# Reshaping a minibinder against TubR

Target, the DNA-binding protein TubR: MAVNKNEYKILIMLKENQCTTELKSFTYTKLCNISKLSMSTVRRSIKKFLELQYVKEGCKQGISKTFYITPNGIEKLKSIM

Starting minibinder: KKKKKKKKYTGLEALYALDELDIDDDDEVEEALEQAEGAAAQALMRAILIKMFKNDGSPSFIRWLL

Computed backbone of the complex, before any changes:
């Protein structure tokens, strides 16, 4: 349940880049590129966020899944403020 | 090699500990967060994230914090 530093980095980057809708969303690869985190870390973080409802799947880019931050995720970010 | 930091952090103390903390060292960061509890852990996490995004040059996040 606790969110670690790298997981927060991903949520913040989604919020920062206005990835807040199904049409404004990032693939795993894009998340790796902007976060400088490994694919395994990104995938694990997204899985956790999907379960916590901080993130939802957006529109696919080709066959690739994408993800965006939800209002619940934004509220989680506000809680560390 | 042994990077055992202070045992506890509170508000402003978290900011001071941050100068000694290597935010790129995930193990060191997790140990510091485990030693902090409640509001102190949140304050330390916030300070780590601010430092990380200052290093990356992400001014929009800094503005959101303010």
């Amino acid at each position: 349940m606790a969110v670690n530093k790298n997981e927060y980095k991903i949520l913040i980057m989604l919020k920062e880049n206005q990835c807040t809708t199904e049409l404004k969303s990032f693939t795993y690869t894009k998340l790796c590129n902007i976060s400088k985190l490994s694919m395994s870390t990104v995938r694990r973080s997204i899985k956790k966020f999907l379960e916590l409802q901080y993130v939802k799947e957006g529109c696919k880019q080709g066959i690739s899944k994408t993800f965006y931050i939800t209002p619940n995720g934004i509220e989680k970010l506000k809680s560390i403020m | 090699k042994k990077k055992k930091k202070k045992k506890k952090y509170t508000g402003l103390e978290a900011l001071y500990a941050l100068d000694e903390l290597d935010i790129d060292d995930d193990d060191e960061v997790e140990e510091a967060l485990e030693q902090a509890e409640g509001a102190a852990a949140q304050a330390l996490m916030r300070a780590i994230l601010i430092k990380m995004f200052k290093n990356d040059g992400s001014p929009s996040f800094i503005r959101w914090l303010l």

All structures and binding effects were predicted in silico, not measured.

## 1. K1N, F53M, D56E

The variant with K1N, F53M and D56E outperformed the start in silico and became the working design. Binder Met53 kept Phe53's contact with target Ile12 but lost Lys9 and Met13. The longer Glu56 preserved the salt bridges to target Lys9 and Lys36 and also lay against Lys9. Binder Leu49 and Trp64 gained contacts, while position 1 stayed off the interface. No single swap could be credited.

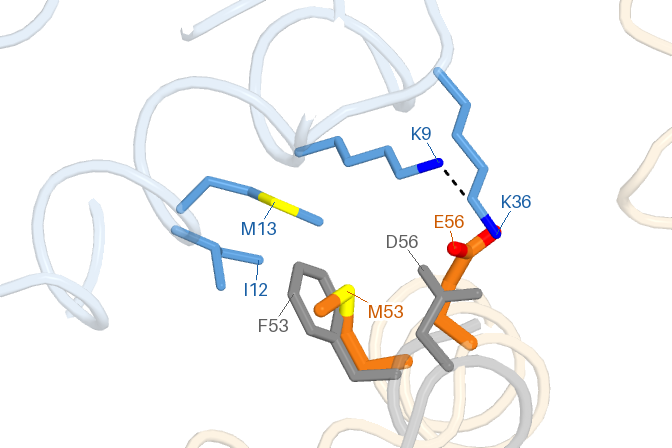
F53M and D56E, with old side chains gray, new ones orange, and target Lys9, Ile12, Met13 and Lys36 blue. Throughout, dashed lines are the polar contacts of just the one model drawn; the text follows the consensus of the predictions, so the two can differ.

## 2. G11P, I23V, D26N

Together, G11P, I23V and D26N underperformed the working design in silico. Binder Asp26 had formed a salt bridge with target Lys5 and a hydrogen bond with Asn6; neutral Asn26 only hydrogen-bonded to Lys5. Losing the charge was the likeliest cost, since Val23 kept the backbone hydrogen bond to target Lys5 and position 11 made no lasting contact.

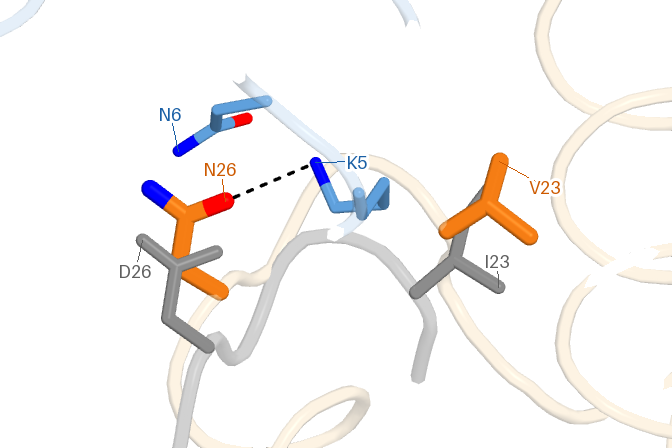
D26N and I23V beside target Lys5 and Asn6.

## 3. I23Q, R46L, W64K

With I23Q, R46L and W64K, the binder greatly underperformed in silico. No reliable complex emerged, so only the old contacts were known: Ile23's backbone with target Lys5, Arg46 with target Met81, and Trp64 with target Lys15 and Leu77. These did not reveal which swap mattered.

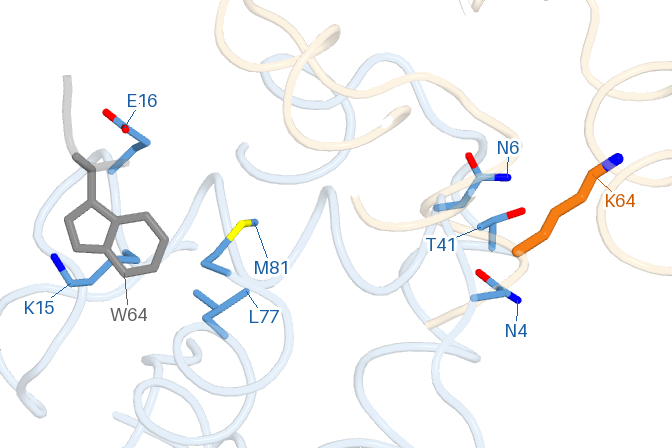
W64K overlaid on the earlier pose, with target residues including Lys15, Glu16 and Leu77.

## 4. Q42S, R46I, L49Y, S60R

The swaps Q42S, R46I, L49Y and S60R underperformed by a wide margin in silico, leaving the binder's placement uncertain. Leu49, on binder helix 4, had nestled among target Lys5, Tyr8, Ile12, Ile80 and Met81, where a larger, more polar tyrosine may not have fitted. Shortening binder Gln42 and Arg46 could also have cost contacts near the target's C-terminus.

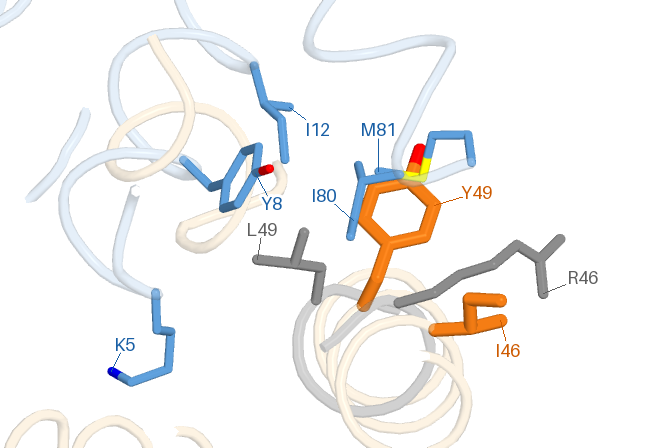
L49Y and R46I overlaid on the earlier pose, with target Lys5, Tyr8, Ile12, Ile80 and Met81.

## 5. I23V, M53F, W64A

Combining I23V, M53F and W64A outperformed the working design in silico, and all were carried forward. The restored Phe53 ring spanned target Lys9, Ile12 and Met13, where methionine had reached only Ile12. On helix 5, small Ala64 met target Glu16 instead of Lys15 and Leu77, while Val23 kept its backbone bond. Binder Arg46, Phe61 and Leu65 gained nonpolar contacts. The new packing perhaps offset losses elsewhere, including Glu56's bridge to target Lys36.

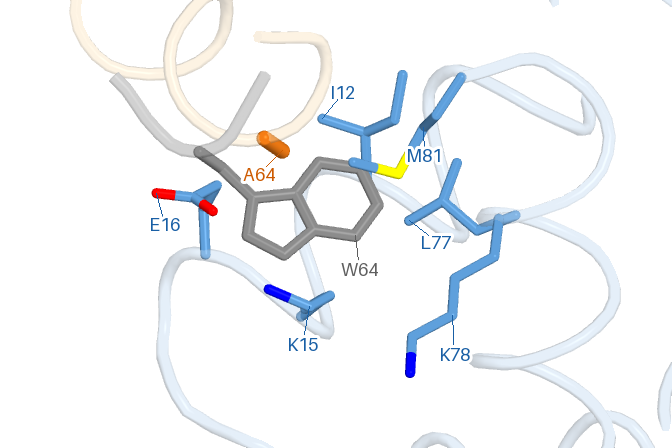
W64A with target residues including Lys15, Glu16 and Leu77.

## 6. M45Q, L49Y, M52Y

In silico, M45Q, L49Y and M52Y underperformed severely and gave no dependable pose. Binder Met45, Leu49 and Met52 had formed a hydrophobic stripe on helix 4 against target residues including Lys5, Tyr8, Lys9 and Ile12. Added polarity and bulk probably disrupted that fit.

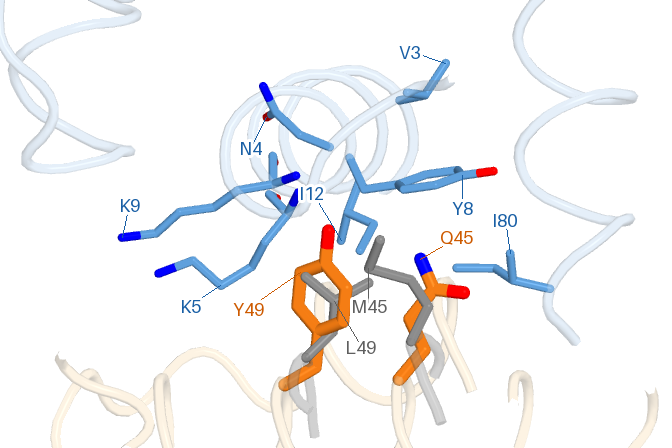
M45Q and L49Y overlaid on the earlier pose, with target residues including Lys5, Tyr8 and Ile12.

## 7. D24P, M45L, L65V

The variant carrying D24P, M45L and L65V greatly underperformed in silico and could not be placed reliably. Flexible Met45 had fitted among target Asn4, Lys5, Tyr8 and Ile80, which branched leucine might not manage. Alternatively, proline may have strained the binder loop, or valine fallen short of Leu65's partners, target Ile12 and Ile80.

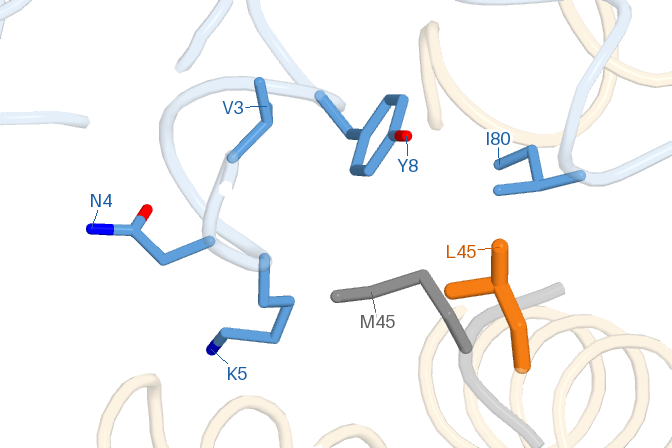
M45L overlaid on the earlier pose, with target Val3, Asn4, Lys5, Tyr8 and Ile80.

## 8. R46K, E56M

Pairing R46K with E56M underperformed in silico. Binder Lys46 only grazed target Ile80 and Met81, against which arginine had rested. Met56 still touched target Lys9 but, being uncharged, lost the salt bridge. Either change could have weakened predicted binding.

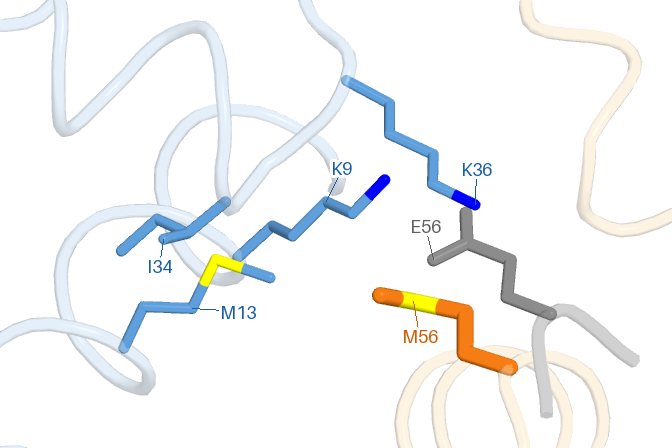
E56M with target Lys9, Met13, Ile34 and Lys36.

## 9. Q42R, S60E

Q42R and S60E outperformed the working design in silico and were kept. Like glutamine, binder Arg42 hydrogen-bonded to the backbone of target Ser79 and leaned on Ile80. Glu60, like serine, merely brushed target Glu16. The contacts did not explain the gain.

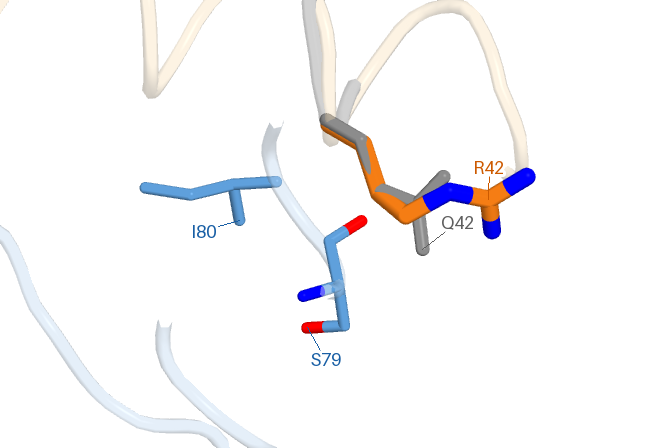
Q42R beside target Ser79 and Ile80.

## 10. E20D, S58K, F61E, L66Q

A variant with E20D, S58K, F61E and L66Q outperformed the working design in silico and replaced it. Binder Glu61 retained Phe61's contact with target Ile12 but gave up Met13 and Glu16. Loop residue Lys58 skimmed target Met13 and Ile34, Asp20 and Gln66 had no lasting partners, and Leu65 lost target Ile80. With packing reduced, the contacts offered no clear reason for the improvement.

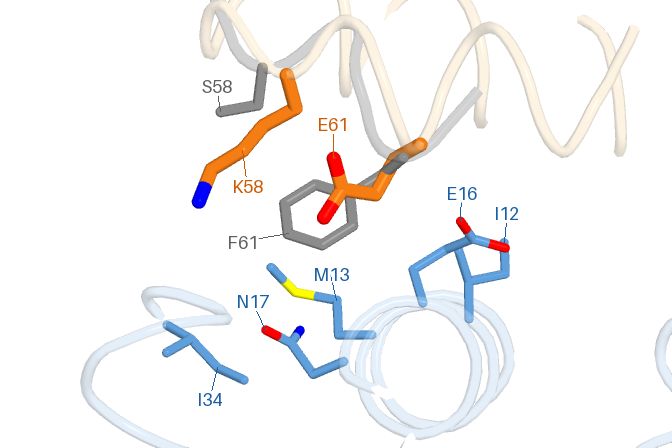
F61E and S58K with target residues including Ile12, Met13, Glu16 and Ile34.

## 11. E30T, A64R

E30T with A64R underperformed heavily in silico. Binder Arg64 gained a salt bridge to target Glu16, but Glu61 lost target Ile12, and Thr30 lacked Glu30's faint contact with target Asn4. The long arginine may have displaced helix 5; a new charge pair did not guarantee better predicted binding.

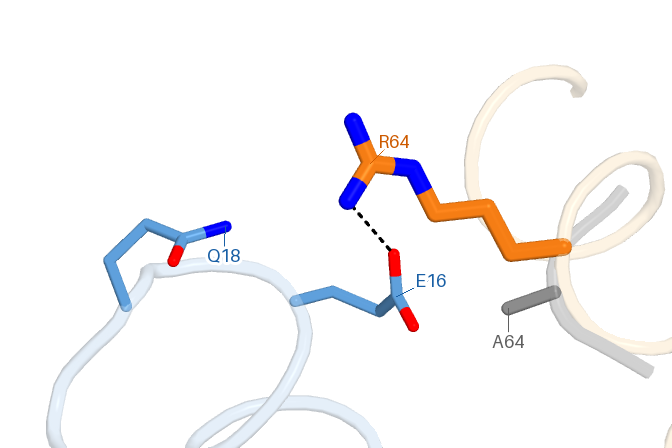
A64R beside target Glu16 and Gln18.

## 12. M52W, K58Y, L65M

After M52W, K58Y and L65M, the binder greatly underperformed in silico. Trp52 kept target Lys9 but traded Lys5 for Met13. Tyr58 met target Met13 and hydrogen-bonded to the Ile34 backbone, while Met65 stayed on target Ile12. However, target Lys9 lost both its packing with binder Phe53 and its bridge to Glu56, suggesting that the new rings crowded a useful arrangement.

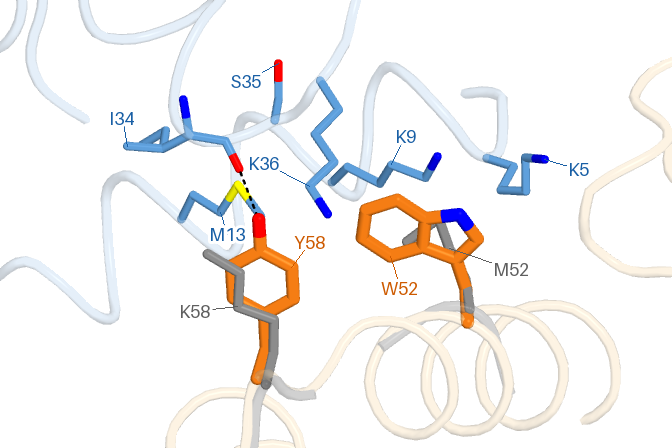
M52W and K58Y with target residues including Lys5, Lys9, Met13 and Ile34.

## 13. V23I, E61F, A64W

The reversions V23I, E61F and A64W underperformed sharply in silico. Binder Ile23 kept the backbone bond, Phe61 regained target Met13 and Glu16, and Trp64 reached target Leu77, Lys78 and Met81 in place of Glu16. These broader contacts did not explain the loss, though bulk on helix 5 may have been unfavorable.

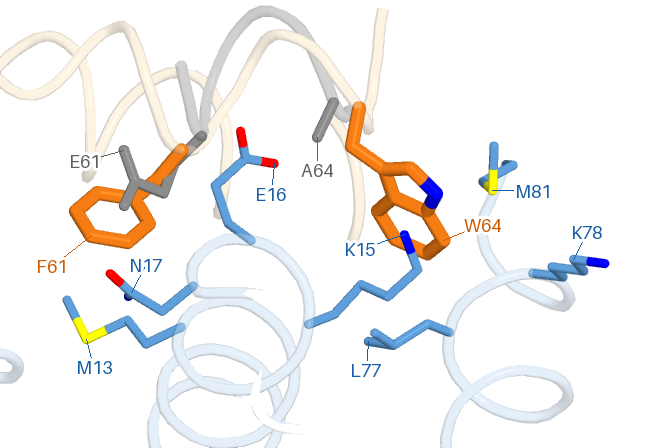
E61F and A64W with target residues including Met13, Glu16, Leu77 and Met81.

## 14. V23Y, R46F, F53D, L65W

Introducing V23Y, R46F, F53D and L65W made the binder underperform severely in silico, with no trustworthy pose. Aspartate put a short, charged group where Phe53 had covered target Lys9, Ile12 and Met13, and burying a charge is usually costly. The new aromatic side chains could also have clashed.

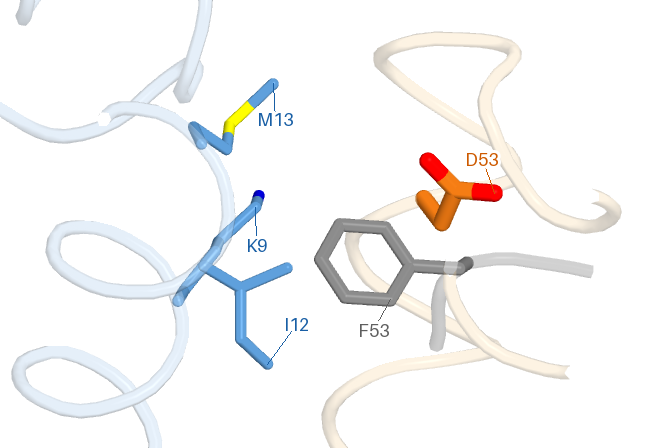
F53D overlaid on the earlier pose, with target Lys9, Ile12 and Met13.

## 15. R46Y, F53E, L65M

R46Y, F53E and L65M greatly underperformed in silico, leaving the complex unresolved. An acid again replaced binder Phe53, plausibly a poor match for target Ile12 and Met13 despite nearby Lys9. Both acidic variants also altered binder Arg46 and Leu65, so the effect of position 53 was not isolated.

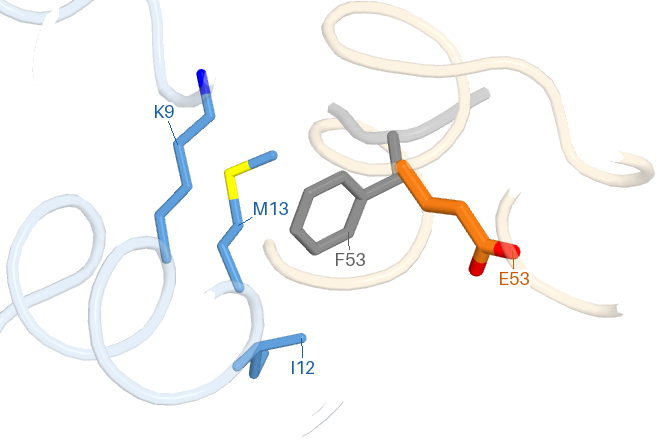
F53E overlaid on the earlier pose, with target Lys9, Ile12 and Met13.

## 16. V23Y, L49V, A64N

In silico, V23Y, L49V and A64N underperformed by a large margin and yielded no reliable placement. Valine may have been too short to reach target Tyr8 and Ile12 as Leu49 had. The other swaps enlarged binder residues beside target Lys5 and Glu16 and may have contributed.

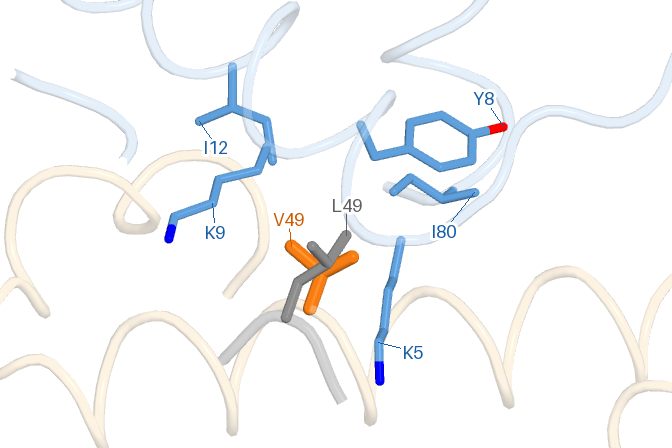
L49V with target Lys5, Tyr8, Lys9, Ile12 and Ile80.

## 17. D20E, K58S, E61L, A64W

The set D20E, K58S, E61L and A64W underperformed heavily in silico. Binder Leu61 added target Met13, and Trp64 added target Ile12, Ile80 and Met81, while positions 20 and 58 had little or no contact. Binder Leu49 lost target Ile12, hinting that a bulkier helix 5 competed with helix 4 for that surface.

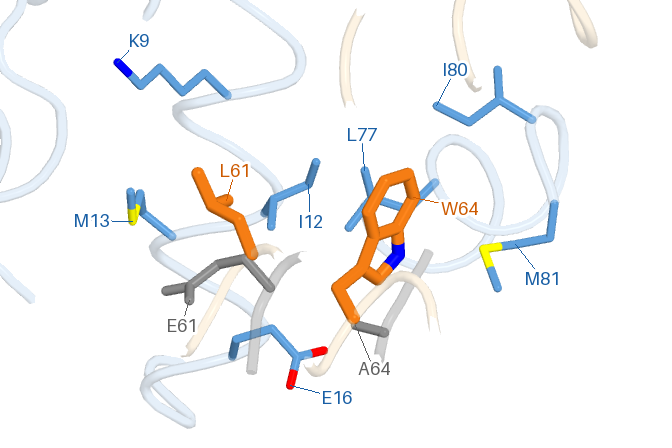
A64W and E61L with target residues including Ile12, Met13, Glu16, Ile80 and Met81.

## What the predictions favored

Variant 10 was the best overall and far outperformed the start in silico, with a confidently modelled interface. It carried K1N, E20D, I23V, Q42R, D56E, S58K, S60E, F61E, W64A and L66Q.

Final sequence: NKKKKKKKYTGLEALYALDDLDVDDDDEVEEALEQAEGAAARALMRAILIKMFKNEGKPEEIRALQ

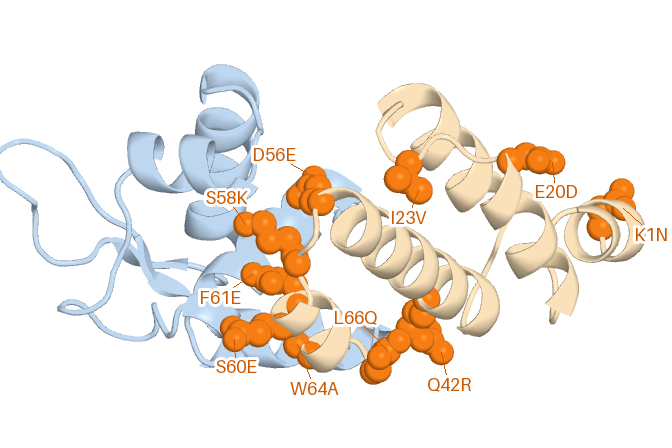
The final complex, with the target pale blue, the binder pale orange and side chains that differ from the start as orange spheres.

Because swaps always came in groups, preferences at single positions remained inferences. The predictions favored a hydrophobic face on binder helix 4, with Met45, Leu49, Met52 and aromatic Phe53 covering target Tyr8, Ile12, Met13 and the side chains of Lys5 and Lys9. Acids at binder positions 26 and 56 paired with those lysines, and the backbone at 23 also held target Lys5. Long arginines at 42 and 46 reached the target's C-terminal residues. On helix 5, the favored combination placed Glu61 and Leu65 against target Ile12, with a small alanine at 64.

The predictions argued against neutralizing the acids at 26 and 56, putting polar or differently sized residues into the helix 4 face, and returning bulk to position 64, even when that added contacts.